# Minibinder variants against an alkaline proteinase inhibitor/Omp19 domain protein

The target is the alkaline proteinase inhibitor/outer membrane lipoprotein Omp19 domain-containing protein from Alphaproteobacteria.

Target sequence: MAIFFERRPHWLRFCLVAAASASAPLAYAAGSTDASGRYSILREGDKDTGCMLTLDARTRGRAGLKAQLAPACRDNGVVIFDPVGWGLDRGRLVLTARKGHKAHFDKGADGVWRRDDKEGKALGLRPL

Starting binder sequence: SLADDQAMAEFVEVNYQYLLREYEAFRSSGGRSNALVEMLQDAYGPSPNLTPEEAGREFEDALREFERRYRRLRRRIRRALAA

Folding the sequences together gives this model.
């Protein structure tokens, strides 16, 4: 049942992509820790997915400040994105995927960070 | 901490099994299912059109990354339990 058993030579592409992602130039503005904390992840109509995201202000990695998705998240887009880093850039919250993709969120008047609707289906981060 | 690593290992394993099932459905359809392409677009945003072959390779890369992450966490957990 394992997908990887037949395609071993192709599996090493991840190592090159991960290294390239680590070197991506991201400029995070001052105040990058303002949005630290725990969040519920929301979909259309602010429906709670049951996924929780922790944005840590104390740990810096290659993708920015550490982001960690809690166990048992079943939202396809969030799981595939695999957030590992975050920061603030000119008032927008930026999540960085393990593969280097970026997702950009604007803070609503209700305090919920909402993904730019040009980047996919509705996705929100509600402070816990 | 060991508890944090065990929780992370569970998260990685659960999501690996989920993605594996979605990839198997994609393979069973002969690459005709749009669900995989839509998941990638929702995850990464609108990007150049992905062919079924390109979508399959991106998903395989994601599965490979989850498998590597799981192995690293399992090694770290074993070392912590042996200490």
């Amino acid at each position: 049942m394992a997908i990887f058993f037949e395609r071993r030579p192709h599996w090493l592409r991840f190592c090159l992509v991960a290294a390239a992602s680590a070197s991506a130039p991201l400029a995070y503005a001052a105040g990058s820790t303002d949005a630290s904390g725990r969040y519920s992840i929301l979909r259309e109509g602010d429906k709670d997915t049951g996924c929780m995201l922790t944005l840590d202000a104390r740990t810096r990695g290659r993708a920015g400040l550490k982001a960690q998705l809690a166990p048992a998240c079943r939202d396809n887009g969030v799981v595939i994105f695999d957030p590992v880093g975050w920061g603030l850039d000119r008032g927008r919250l930026v999540l960085t995927a393990r593969k280097g993709h970026k997702a950009h969120f604007d803070k609503g008047a209700d305090g919920v960070w909402r993904r730019d609707d040009k980047e996919g289906k509705a996705l929100g981060l509600r402070p816990l | 901490s060991l508890a944090d690593d065990q929780a992370m290992a569970e998260f990685v394993e659960v999501n690996y099994q989920y993605l594996l099932r979605e990839y198997e459905a994609f393979r069973s359809s002969g690459g005709r299912s749009n669900a995989l392409v839509e998941m990638l677009q929702d995850a990464y945003g609108p990007s150049p059109n992905l062919t079924p072959e390109e979508a399959g390779r991106e998903f395989e890369d994601a599965l490979r990354e989850f498998e590597r992450r799981y192995r690293r966490l399992r090694r770290r957990i074993r070392r912590a339990l042996a200490a």

All structures and changes in binding described here are computed predictions, not measurements.

## Tyrosine 44 to glycine

Is mutating the binder's tyrosine 44 to glycine good or bad for binding?

Bad, by prediction. In the starting design, this loop tyrosine rests against the target's Ile80, Phe81 and His101. With glycine, the binder cannot be placed on the target with confidence. Losing the ring probably uncovers a largely hydrophobic patch, and glycine may also loosen the loop. Tyrosine stays.

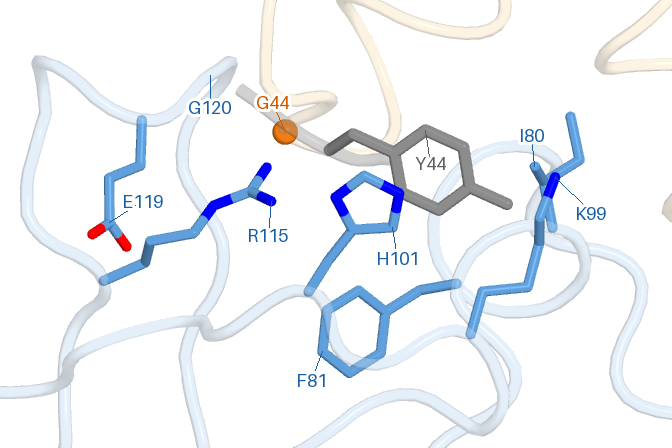
Tyrosine 44 to glycine, laid onto the earlier pose, with the old side chain in gray, the new residue in orange and target residues including Ile80, Phe81 and His101 in blue. Dashes in these pictures mark polar contacts in a single prediction; the text counts only contacts that most of the models share.

## Valine 14 to alanine

Would changing valine 14 to alanine compromise the binder's hold on the target?

Unlikely; the predicted hold stays about the same. Valine, in helix 1, only grazes the target's Arg74. Alanine makes no lasting contact and the binder shifts, but there seems to be little to lose here. The mutation is not kept.

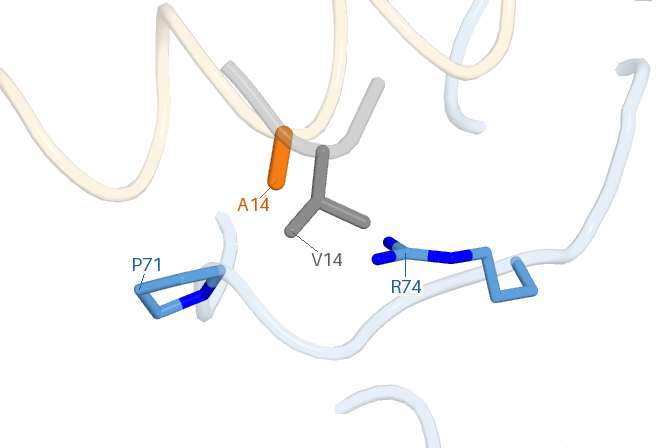
Valine 14 to alanine, with the target's Pro71 and Arg74.

## Phenylalanine 11 to leucine

Does changing phenylalanine 11 to leucine weaken or strengthen the association?

It is predicted to do neither. From helix 1, phenylalanine covers the target's Leu69, Ala70 and Pro71, while the smaller leucine reaches only Pro71. As the binder moves, its Asp61 gains a salt bridge to the target's Lys99 and its Phe66 meets the target's Val79, which may offset the loss. Phenylalanine remains.

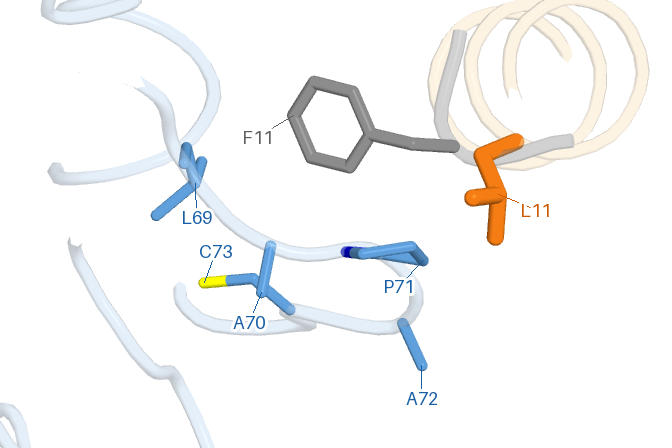
Phenylalanine 11 to leucine, with the target's Leu69 through Cys73.

## Tyrosine 44 to leucine

Is the tyrosine 44 to leucine variant better, worse or tied?

Worse in predicted binding. Tyrosine lies against the target's Ile80, Phe81 and His101, whereas the leucine variant finds no reliable bound arrangement. Since both leucine and glycine fall short, this site probably needs the size or flat shape of the ring as well as hydrophobicity. The starting design is still the best design so far.

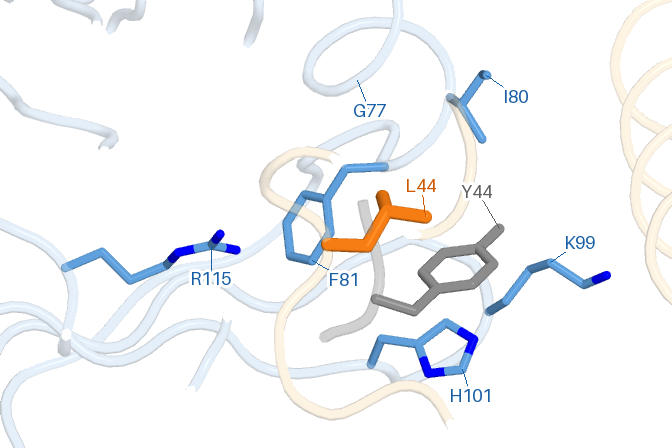
Tyrosine 44 to leucine, with target residues including Ile80, Phe81 and His101.

## Alanine 7 to leucine

After mutating alanine 7 to leucine, does the binder attach better than before?

No, it is expected to attach about as before. Either side chain, early in helix 1, just brushes the target's Pro71, so the extra bulk adds no real packing. The binder also shifts, and its Leu19 leaves the target's Val79. Alanine is retained.

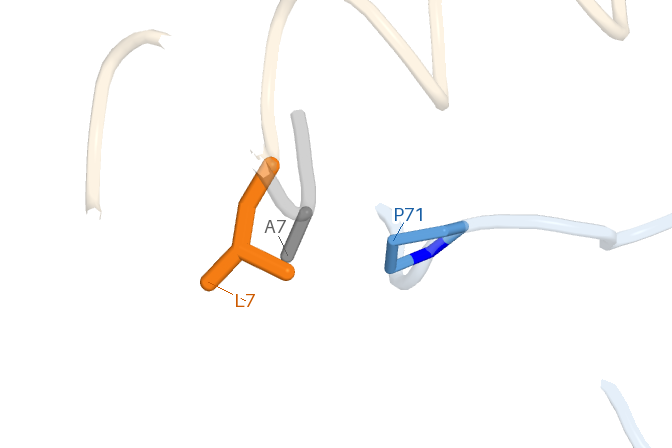
Alanine 7 to leucine, with the target's Pro71.

## Proline 46 to aspartate

Good or bad for binding: proline 46 to aspartate?

Good, with a large predicted gain. The loop proline sits against the target's Lys118 and Glu119, while aspartate only skims the target's His101 and Lys118. The binder resettles, and its Ala7, Phe11 and Val14 gain packing against the target's Pro71, Val79 and Arg74, respectively. Its Leu19 loses the target's Val79, and its Asp42 loses a hydrogen bond to the backbone of the target's Lys121.

Aspartate's own light contacts hardly explain so large a gain. Removing the rigid proline may let helix 1 seat more closely, and a negative charge may suit the nearby lysine. This variant becomes the best design so far.

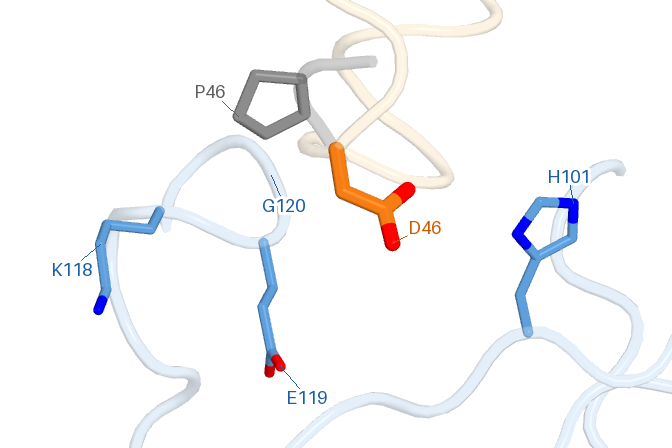
Proline 46 to aspartate, with the target's His101, Lys118, Glu119 and Gly120.

## Arginine 69 to tyrosine

Would mutating arginine 69 to tyrosine loosen the binder's hold?

Yes, the modelled hold is weaker. Arginine, in helix 3, forms a salt bridge with the target's Asp82, although it lies near the like charge of the target's Arg98. Tyrosine leans on Arg98 but gives up the bridge, and the binder's Ala7, Val14 and Tyr44 also lose packing. The charge pair appears to be worth more than relief from the repulsion, so arginine stays.

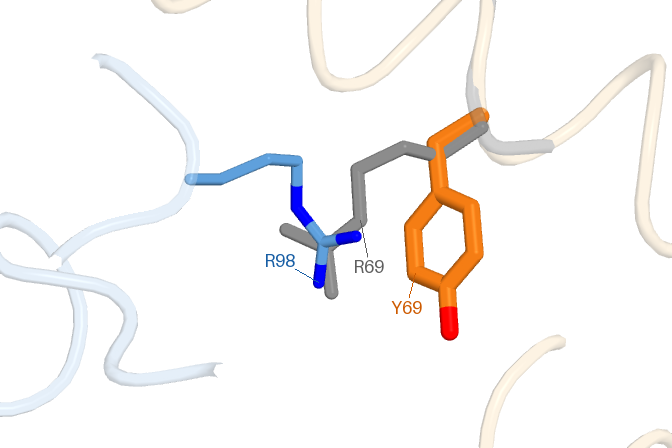
Arginine 69 to tyrosine, with the target's Arg98 and the old binder laid onto the new pose.

## Serine 28 to alanine

Does the serine 28 to alanine variant associate more weakly or more strongly with the target?

More strongly, according to the prediction. Neither residue at this helix 1 position keeps in contact with the target. Elsewhere, the binder's Asp42 no longer sits near the like charge of the target's Asp75, while its Met39 and Tyr44 lose packing against the target's Asn76 and Ile80, respectively. These changes offer no clear explanation, though alanine's greater preference for helices may steady the binder. The mutation is carried forward alongside Asp46.

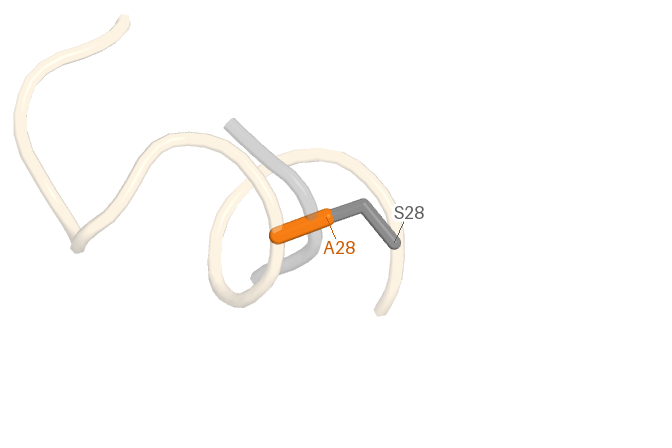
Serine 28 to alanine, with no target residue close enough to be drawn.

## Alanine 43 to tyrosine

Better, worse or a tie: how does alanine 43 to tyrosine fare?

Far worse in predicted binding. Alanine, in helix 2, nestles against the target's Gly77, Ile80 and Phe81, and its backbone hydrogen-bonds to the target's Arg115. With tyrosine, the binder's placement becomes uncertain. A space that fits a methyl group probably has no room for an aromatic ring. The mutation is dropped.

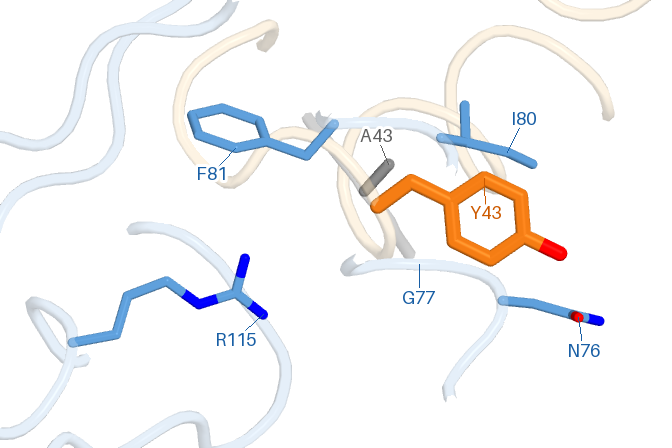
Alanine 43 to tyrosine, with the target's Asn76, Gly77, Ile80, Phe81 and Arg115.

## Tyrosine 18 to asparagine

Can you say whether changing tyrosine 18 to asparagine helps the binder attach?

Yes, it is predicted to attach better. Tyrosine, in helix 1, both presses against the target's Asn76 and hydrogen-bonds to it; asparagine keeps just the hydrogen bond. The binder shifts, its Asn15 gains a hydrogen bond to the backbone of the target's Cys73, and its Met39 returns to Asn76.

In exchange, the binder's Asp42 and Ala43 each lose a backbone hydrogen bond, Ala43 leaves the target's Phe81, and Asp42 again approaches the target's Asp75. The shorter side chain may let helix 1 draw closer while preserving the polar link. Asn18 joins Ala28 and Asp46 in the best design so far.

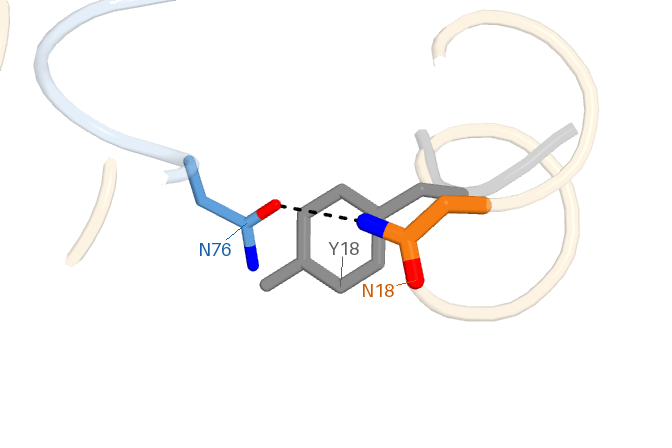
Tyrosine 18 to asparagine, with the target's Asn76 and the old binder laid onto the new pose.

## Arginine 71 to valine

Is changing arginine 71 to valine good or bad for binding?

Neither, as modelled. This helix 3 position has no stable contact with the target before or after. The binder moves and its Ser47 loses a hydrogen bond to the target's His101, apparently at little cost. Arginine is retained.

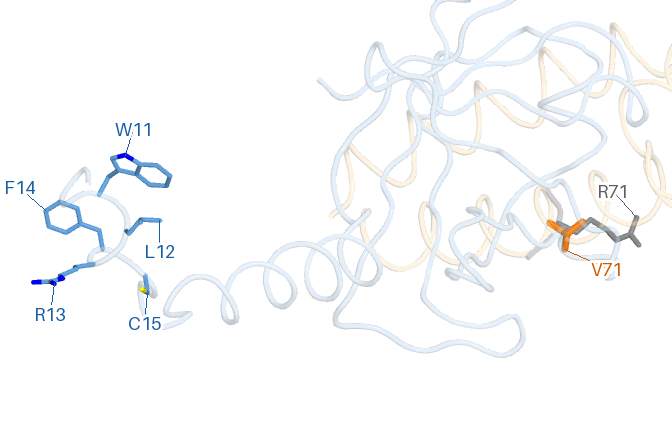
Arginine 71 to valine, with the target's Trp11 through Cys15.

## Arginine 75 to tyrosine

Is mutating arginine 75 to tyrosine likely to compromise the hold?

No, the computed hold is about the same. Neither side chain, on helix 3, engages the target consistently, which probably explains why trading a charge for a ring matters so little. The mutation is not carried forward.

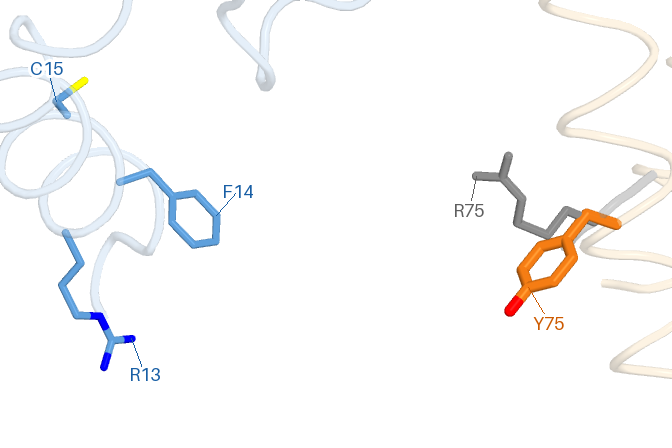
Arginine 75 to tyrosine, with the target's Arg13, Phe14 and Cys15.

## Asparagine 15 to methionine

Does mutating asparagine 15 to methionine weaken or strengthen the association?

It greatly weakens the predicted association. Asparagine, in helix 1, hydrogen-bonds to the backbone of the target's Cys73 and rests on the target's Val79. Methionine still meets Val79 but has no amide to make that bond. The binder shifts, and its Ala7, Phe11 and Asn18 lose their links to the target's Pro71, Leu69 and Asn76, respectively. This suggests that the compact polar residue helps align the whole helix. Asparagine stays.

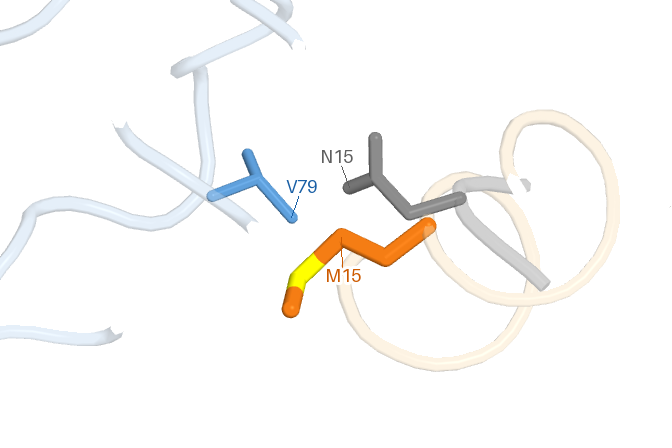
Asparagine 15 to methionine, with the target's Val79 and the old binder laid onto the new pose.

## Arginine 72 to phenylalanine

Does the arginine 72 to phenylalanine variant come out better, worse or tied?

Tied in predicted binding. Although the binder's position changes, neither residue at this helix 3 site makes a persistent contact, so the added hydrophobic surface seems to find no partner. The best design so far is unchanged.

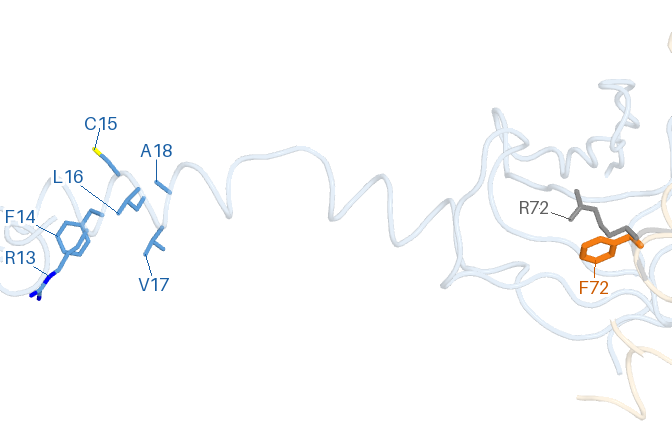
Arginine 72 to phenylalanine, with the target's Arg13 through Ala18.

## Aspartate 46 to tyrosine

Does the binder attach better after changing aspartate 46 to tyrosine?

No, it is expected to attach less well. In the best design so far, this loop aspartate now lies against the target's His101 and hydrogen-bonds both to it and to the backbone of the target's Lys102. Tyrosine keeps only the packing against His101.

As the binder shifts, its Asn18 loses the bond to the target's Asn76 and its Met39 leaves the target's Ile80. New contacts, including a salt bridge from its Asp42 to the target's Lys121, apparently do not compensate. A short hydrogen-bond acceptor seems to suit this loop better than proline or tyrosine, and aspartate stays.

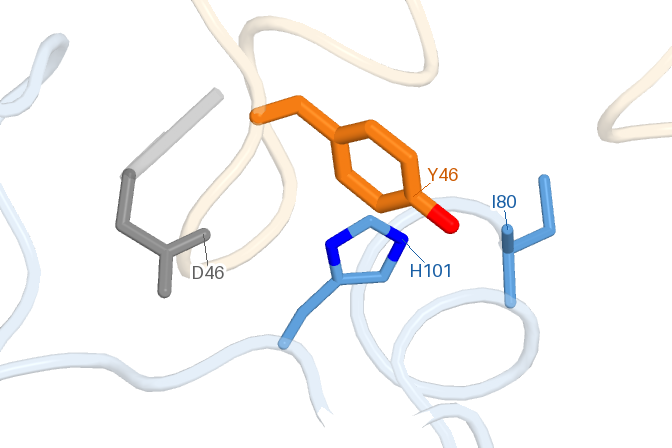
Aspartate 46 to tyrosine, with the target's Ile80 and His101 and the old binder laid onto the new pose.

## Arginine 21 to glutamine

Good or bad for binding: arginine 21 to glutamine?

Neither good nor bad, by prediction. Both residues at this helix 1 position lack a regular partner on the target, so the charge appears dispensable. The mutation is not kept.

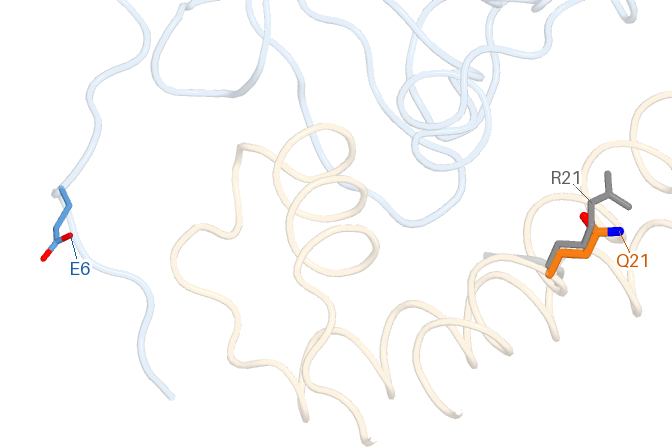
Arginine 21 to glutamine, with the target's Glu6.

## The best design overall

The best design combines proline 46 to aspartate, serine 28 to alanine and tyrosine 18 to asparagine. It is predicted to bind far better than the starting design, and its interface is modelled with confidence.

Final binder sequence: SLADDQAMAEFVEVNYQNLLREYEAFRASGGRSNALVEMLQDAYGDSPNLTPEEAGREFEDALREFERRYRRLRRRIRRALAA

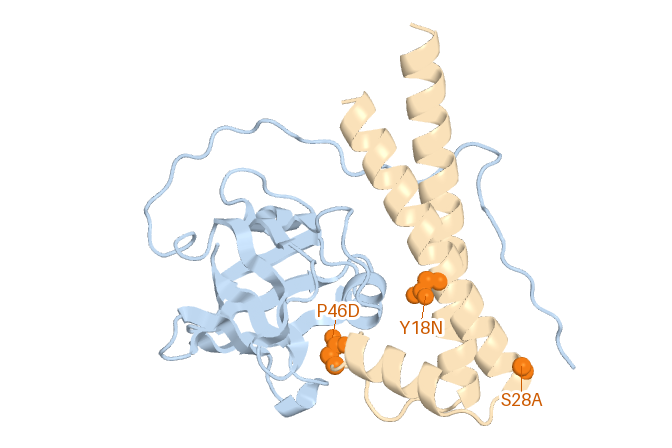
The whole final complex, with the target in pale blue, the binder in pale orange and the side chains that differ from the start as orange spheres.

## What does this target want from a binder?

The predictions favor hydrophobic cover over the target's Val79 and Ile80. The binder's Phe11 and Phe66 meet the first, and its Leu19, Met39, Ala43 and Tyr44 surround the second. Shape appears to matter: binder position 43 favors a small side chain and position 44 an aromatic one, while position 11 tolerates leucine.

Around that patch, they favor short polar side chains. The binder's Asn15 bonds to the backbone of the target's Cys73, its Asn18 to the target's Asn76, and its Asp46 to the target's His101 and Lys102 backbone. Salt bridges join the binder's Arg69 to the target's Asp82, its Glu58 to the target's Lys99, and its Asp42 to the target's Arg43 and Arg115, though only the first is tested by mutation. Away from the interface, alanine is favored over serine at binder position 28, while the mutations at 21, 71, 72 and 75 make little difference.

The predictions argue against bulk at binder position 43, glycine or leucine at 44, methionine at 15, proline or tyrosine at 46, and trading the charge at 69 for tyrosine.